Researcher: The site on this DUF4189 domain-containing protein from an Alphaproteobacteria bacterium mixes aromatic side chains with lysines and arginines, so a binder must accommodate both greasy surface and positive charge. Our starting point is a 66-residue minibinder.

Target sequence: MELTKGFSKTALASAALALGFGFGAVPAQARDVCGWYAIAFCSKGSGPAYDFADRGWGQVIKTNAYRGFQRGFFCVVSGPQSQASAKRDARLARQNGVSRSAYVKRACTDESNVGD

Starting binder: NIDYEKTFKIAEILASLIAAIKTKEDLQKFRKAVREEIKKMNYDAREDLGTFLDLAVEDREEELSR

This is the structural model for those sequences.
């Protein structure tokens, strides 16, 4: 419970630090975009991932193009966004029954993969 | 070797167990026990399941406070 109390005080300052921390990554590519992702589902096959995404939460990514994800998967995600925003999306996915397994992760990808 | 498919299956099981816990005390005991098992896993699984566990336990603690 000490950590929980520390989180309350640190959450106000940590929210600012967490946002700044995301910009401290050293991207190797000039066009890299880094951010937080809420993740609801991952599969090796594209079919199950697209079937999952038909529920209306998130979009399918191929993880080979995203540094921070395990290679060789298709994942249904929401992002890139701030850590707080990604946590909110993951919480909503868990609470609304979209995915009881939803969580968050930071990743980087080429600019062309974002907004297309 | 715990990849994403196994990670999400494990997380679904943890979510079901967490939903059945009725007190904050039991929830914290559960979190500690799961953390010990997670430490034995590969790096990616430790990070992914650890983050999930923290978020799911936070949500359950809030539910139990209502």
């Amino acid at each position: 419970m000490e950590l929980t109390k520390g989180f309350s005080k640190t959450a106000l300052a940590s929210a600012a630090l967490a946002l700044g921390f995301g910009f401290g990554a050293v991207p190797a590519q000039a066009r890299d975009v880094c951010g937080w992702y809420a993740i609801a589902f991952c599969s090796k096959g594209s079919g199950p991932a697209y079937d999952f995404a038909d529920r209306g939460w998130g979009q399918v990514i191929k993880t080979n193009a995203y540094r921070g994800f395990q290679r060789g998967f298709f994942c249904v995600v929401s992002g890139p966004q701030s850590q707080a925003s990604a946590k909110r999306d993951a919480r909503l996915a868990r609470q609304n029954g979209v995915s009881r397994s939803a969580y968050v992760k930071r990743a980087c990808t080429d600019e062309s993969n974002v907004g297309d | 070797n715990i990849d994403y498919e196994k990670t999400f299956k494990i997380a679904e099981i943890l979510a079901s167990l967490i939903a059945a816990i009725k007190t904050k005390e039991d929830l914290q005991k559960f979190r500690k026990a799961v953390r010990e098992e997670i430490k034995k896993m590969n790096y990616d699984a430790r990070e992914d399941l650890g983050t999930f566990l923290d978020l799911a336990v936070e949500d359950r603690e809030e539910e139990l406070s209502r």

Modeller: Every structure and outcome here is computed by a prediction model, and no binding has been measured. Substitutions are always in the binder, and each design is compared with the current lead, initially the starting sequence.

Researcher: Suppose someone swaps in F8->Y. Is that an upgrade for binding?

Modeller: No, a predicted downgrade. In the first helix, F8 lies against target A40, F41, C42, S101 and Y103, with a backbone hydrogen bond to S101. Tyrosine retains only the packing with F41 and S101, and binder D48 loses its hydrogen bond to Y103. The added hydroxyl probably fits this snug spot poorly.

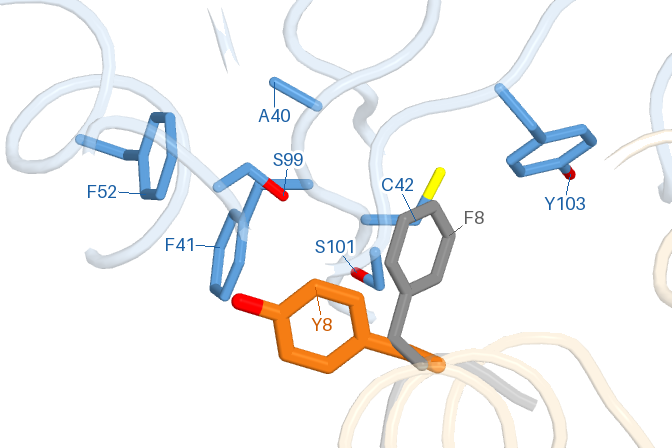
F8->Y beside target A40, F41, C42, S101 and Y103, with the old side chain gray, the new one orange and target residues blue. The close-ups each come from a single predicted structure, whose polar contacts are dashed; the discussion ignores those that don't recur across predictions.

Researcher: How would you tag E12->Y: better, worse or tie?

Modeller: A predicted tie. E12, in the first helix, only grazes target R100 and S101. Tyrosine rests against R100 and makes a backbone hydrogen bond to S101, but these additions bring no clear benefit.

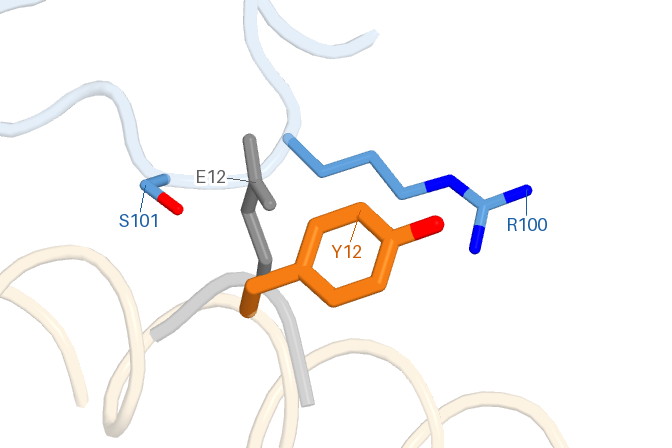
E12->Y with target R100 and S101.

Researcher: Give me a call on A11->V: keep, cut or indifferent?

Modeller: Cut; modelled binding worsens. Both side chains touch target S101, but with valine, binder F8 loses its backbone bond to S101 and T51 leaves target Y103. New contacts from L55 and E58 to target R91 don't compensate. The branched side chain may push the first helix out of position.

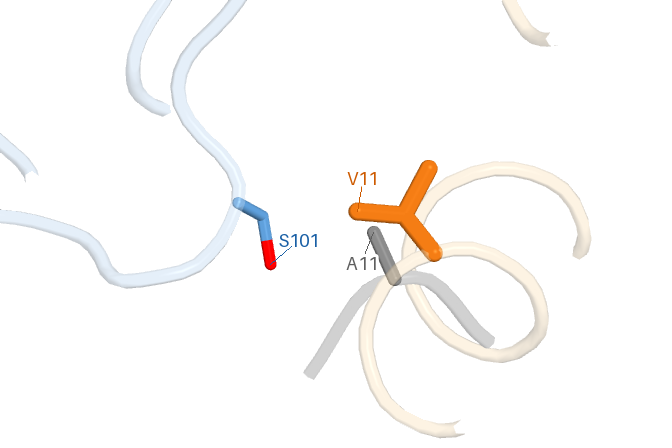
A11->V with target S101.

Researcher: Does L55->N gain or lose affinity?

Modeller: Neither; predicted affinity is conserved. In the third helix, L55 lies against target K87, Y103 and V104. Asparagine trades that packing for a hydrogen bond to the V104 backbone, while binder Y4 loses its bond to target K105. The gains and losses seem to cancel.

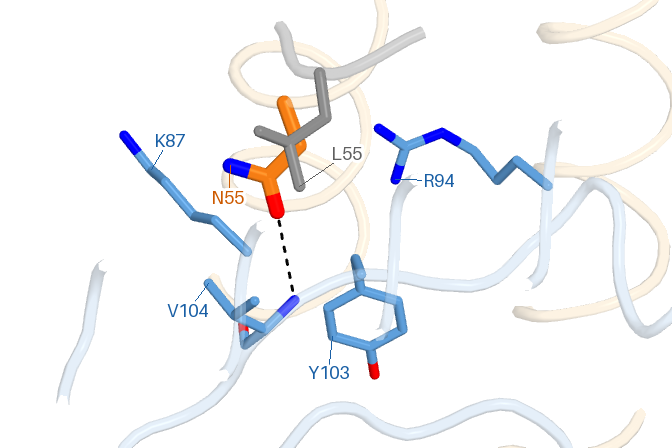
L55->N with target K87, Y103 and V104.

Researcher: Briefly: D3->W and binding?

Modeller: It impairs it in the prediction. D3, in the opening loop, forms a salt bridge with target K44 and touches F73. Tryptophan gives up both and merely brushes Q70. Neighbouring Y4 also loses contacts with target F69, Q70 and K105, so the bulky ring appears to unsettle this end of the binder.

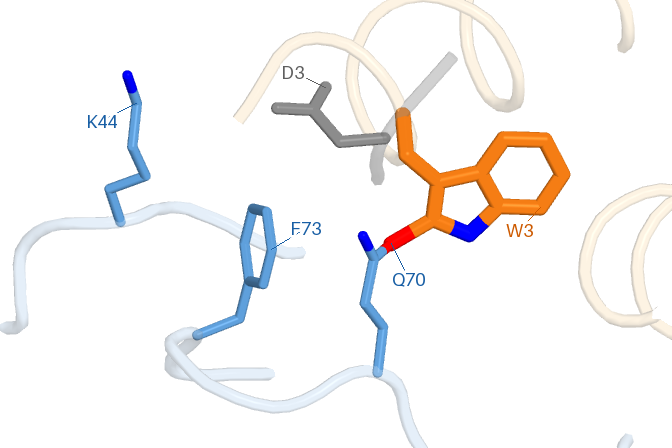
D3->W with target K44, Q70 and F73.

Researcher: Would D44->N be an upgrade?

Modeller: No, the prediction is more of a wash. This third-helix position touches target Q70 as either acid or amide, suggesting its charge matters little. Binder F8 loses its backbone bond to target S101 at no evident cost.

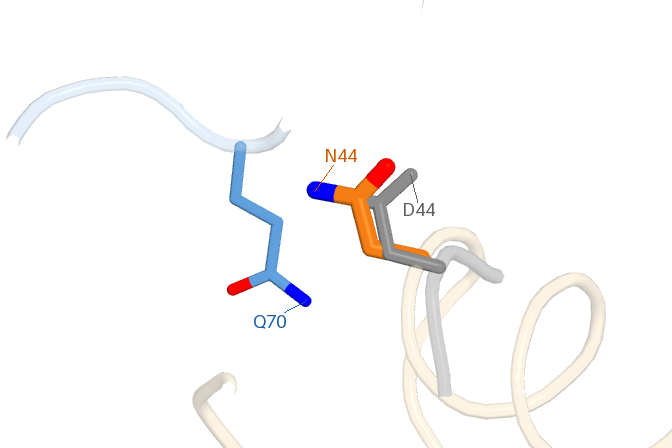
D44->N with target Q70.

Researcher: Better, worse or tie for T51->N?

Modeller: Better, as modelled, and it becomes the current lead. T51, in the third helix, leans on target Y103 and V104. Asparagine instead hydrogen-bonds to the V104 backbone, and salt bridges appear from binder E47 to target K105 and from E58 to R91. An amide suits exposed strand backbone, and it may seat the helix so those charges can pair.

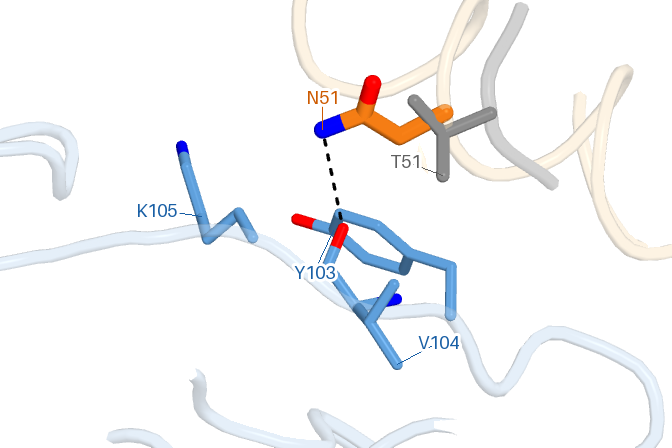
T51->N with target Y103, V104 and K105.

Researcher: Keep or cut E5->V?

Modeller: Indifferent; predicted binding is flat. In the current lead, this first-helix glutamate only skims target K44 and F73, and valine just skims F73. There is little to lose or gain.

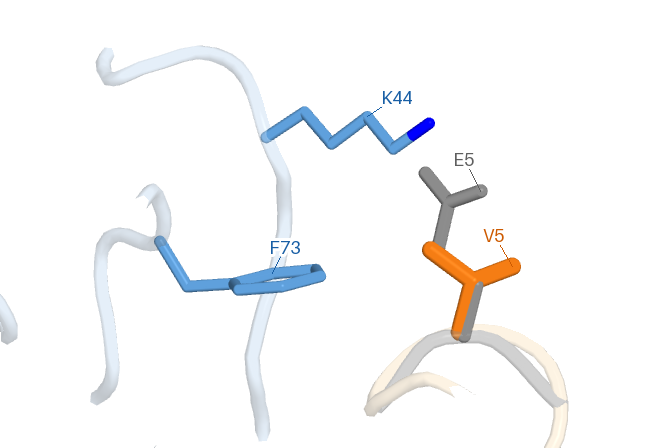
E5->V with target K44 and F73.

Researcher: Does E47->K gain or lose affinity against the current lead?

Modeller: It loses predicted affinity. The third-helix glutamate pairs with target K105, whereas lysine finds no lasting partner. The reversal removes a salt bridge and probably adds repulsion.

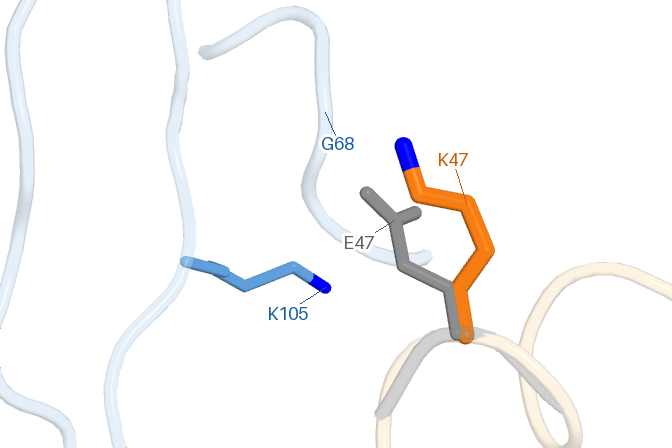
E47->K with target G68 and K105.

Researcher: What does D44->E do to binding?

Modeller: No effect is predicted. The longer acid touches target Q70 just as aspartate does, and its extra reach finds nothing new.

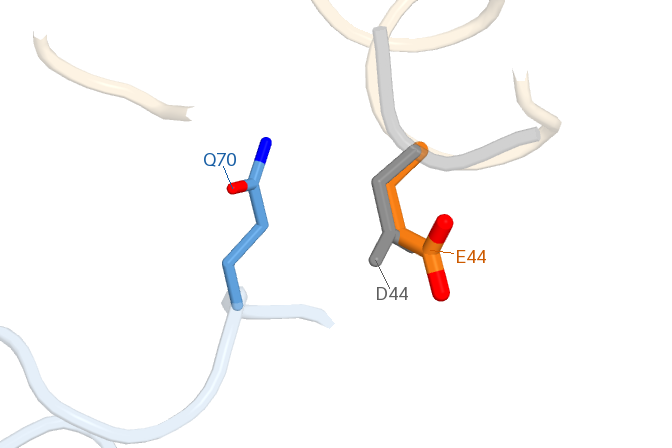
D44->E with target Q70.

Researcher: Suppose F8->Y goes into the current lead, with N51 present. An upgrade?

Modeller: No, a computed downgrade. Tyrosine again loses target A40, C42 and Y103 and the backbone bond to S101. This time binder E12 also loses a salt bridge to target R100 and its own backbone bond to S101. The same result in both backgrounds suggests the hydroxyl itself is the problem.

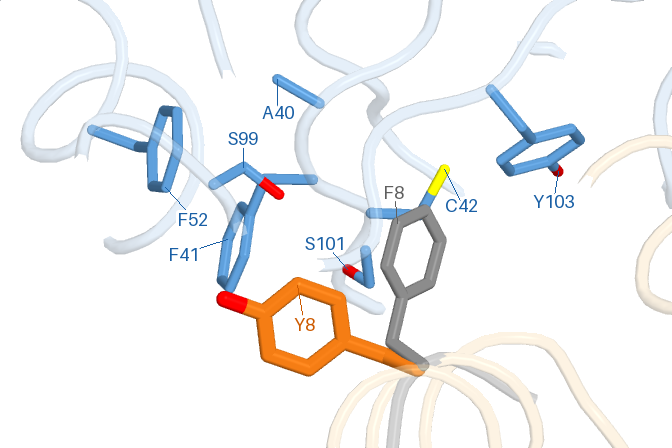
F8->Y with target A40, F41, C42, S101 and Y103.

Researcher: How would you tag Y4->I?

Modeller: Better in the prediction, so it joins N51 in the current lead. At the start of the first helix, Y4 covers target C42, F69, Q70, F73 and C75 and hydrogen-bonds to Q70 and K105. Isoleucine keeps only C42, F73 and a backbone bond to Q70, and binder D48 loses a bond to Q70. However, binder E5 now settles against target S43 and F73, and F8 reaches I39. The smaller hydrophobic side chain may let the whole helix sit closer.

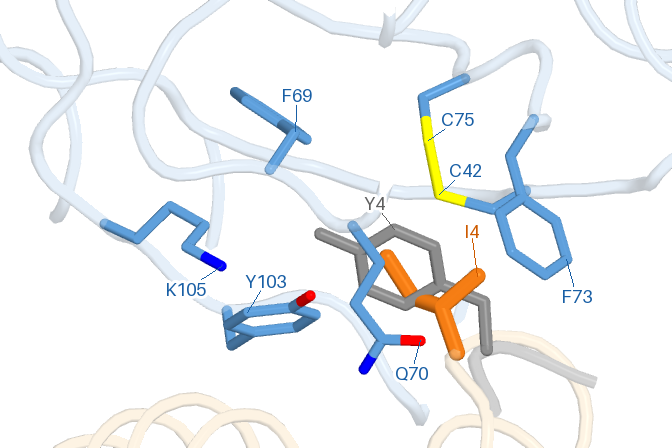
Y4->I with target C42, F69, Q70, F73, C75 and K105.

Researcher: Your call on E12->S?

Modeller: Indifferent; modelled binding holds level. Serine gives up the salt bridge to target R100 and the side-chain bond to S101 but keeps the backbone bond to S101. As with tyrosine, the identity of this side chain seems to matter little.

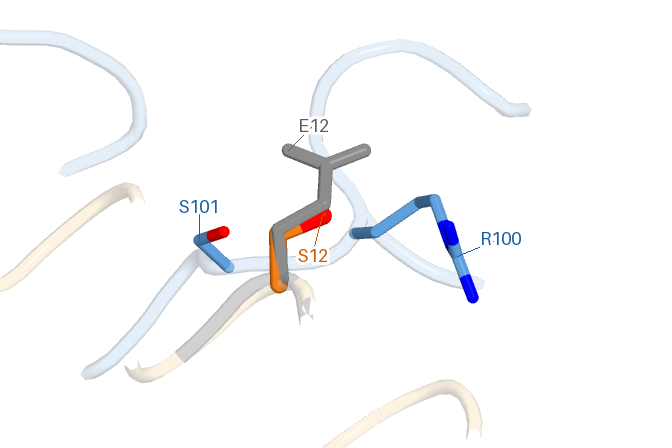
E12->S with target R100 and S101.

Researcher: Does F52->L gain or lose affinity?

Modeller: It loses a great deal of predicted affinity. From the third helix, binder F52 spans target S101 and Y103, while leucine reaches only Y103. Binder E12 also loses its backbone bond to S101, and A15 leaves target R100. The broad ring probably helps support both helices against the target.

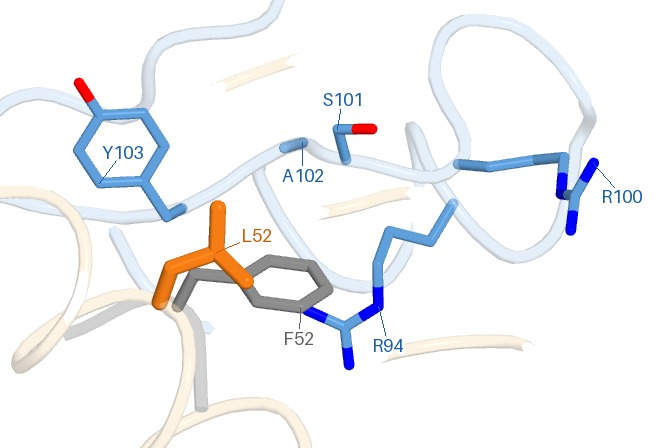
F52->L with target R100, S101 and Y103.

Researcher: Briefly: N51->D and binding?

Modeller: It is predicted to impair it severely. The hydrogen bond to the target V104 backbone disappears, and aspartate hardly meets Y103, V104 or K105. Binder I4 gains contact with target Q70, to little avail. Asparagine can donate a hydrogen bond to a backbone carbonyl and charged aspartate cannot, which is the likely explanation.

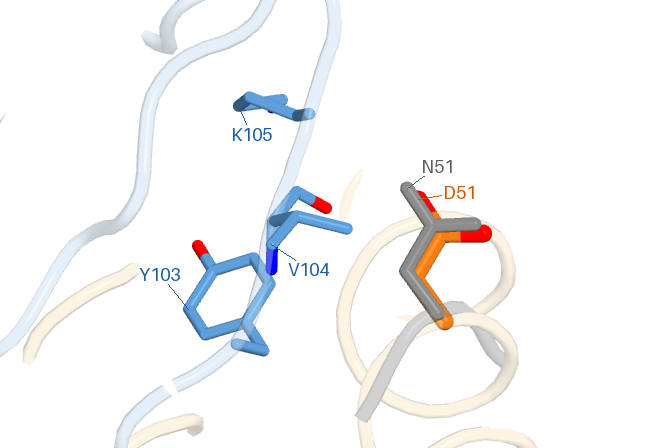
N51->D with target Y103, V104 and K105.

Researcher: Suppose someone swaps in D44->Y. Is that an upgrade?

Modeller: Yes, a predicted upgrade, carried forward with I4 and N51. Aspartate by now scarcely touches target Q70, while tyrosine lies against both Q70 and F69. Since asparagine and glutamate made no difference earlier, the benefit plausibly comes from a ring large enough to cover this loop.

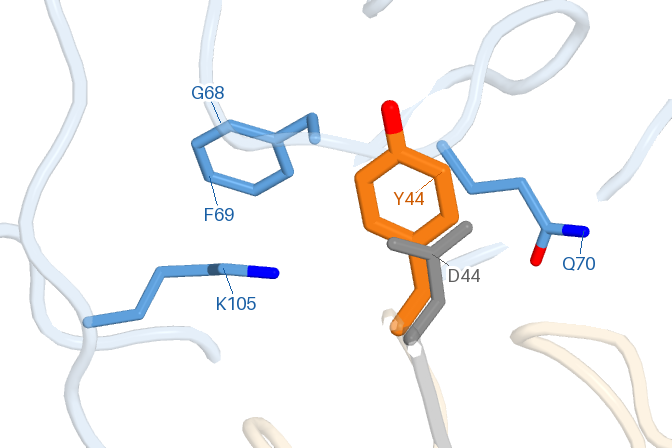
D44->Y with target G68, F69 and Q70.

Researcher: Better, worse or tie for I4->F?

Modeller: Worse, as computed. Phenylalanine adds packing with target F69, Q70 and C75, but binder E5 leaves target F73, and both F8 and E12 lose their backbone bonds to S101. Like tyrosine here, it seems to gain local contact at the expense of the rest of the helix.

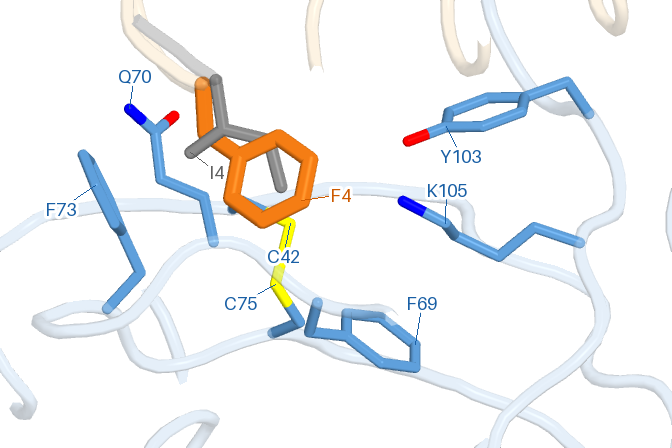
I4->F with target C42, F69, Q70, F73 and C75.

Researcher: Which design comes out best overall?

Modeller: The one carrying Y4->I/D44->Y/T51->N. It is predicted to bind far better than the start, with a confidently modelled interface.

Final binder: NIDIEKTFKIAEILASLIAAIKTKEDLQKFRKAVREEIKKMNYYAREDLGNFLDLAVEDREEELSR

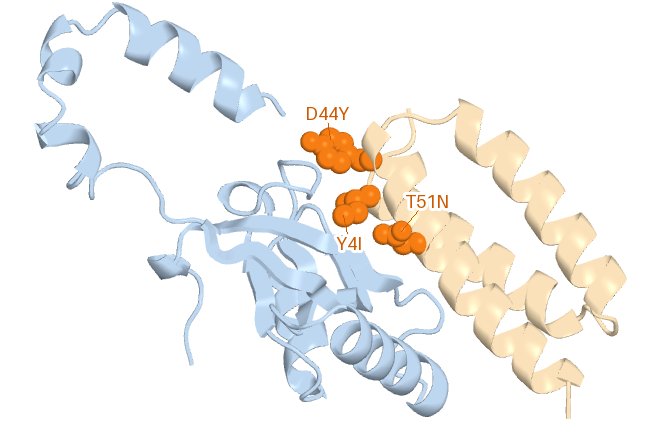
The whole final complex, with the target pale blue, the binder pale orange and the side chains that differ from the start as orange spheres.

Researcher: What does this target want from a binder?

Modeller: The predictions favor phenylalanines at binder positions 8 and 52, around target S101 and Y103, with a small alanine at 11. They prefer compact isoleucine at 4 against target C42 and F73, tyrosine at 44 over F69 and Q70, and asparagine at 51 for the V104 backbone.

Acidic side chains meet the target's positive charges: E47 and D48 at K105, E58 at R91, and D59 at R91 and R94, though of these only E47 was varied. Binder positions 5, 12 and 55 tolerate the substitutions tried.

The predictions disfavor tryptophan at 3, an aromatic ring at 4, a hydroxyl on the ring at 8, valine at 11 and lysine at 47. The heaviest expected penalties come from aspartate at 51 and leucine at 52.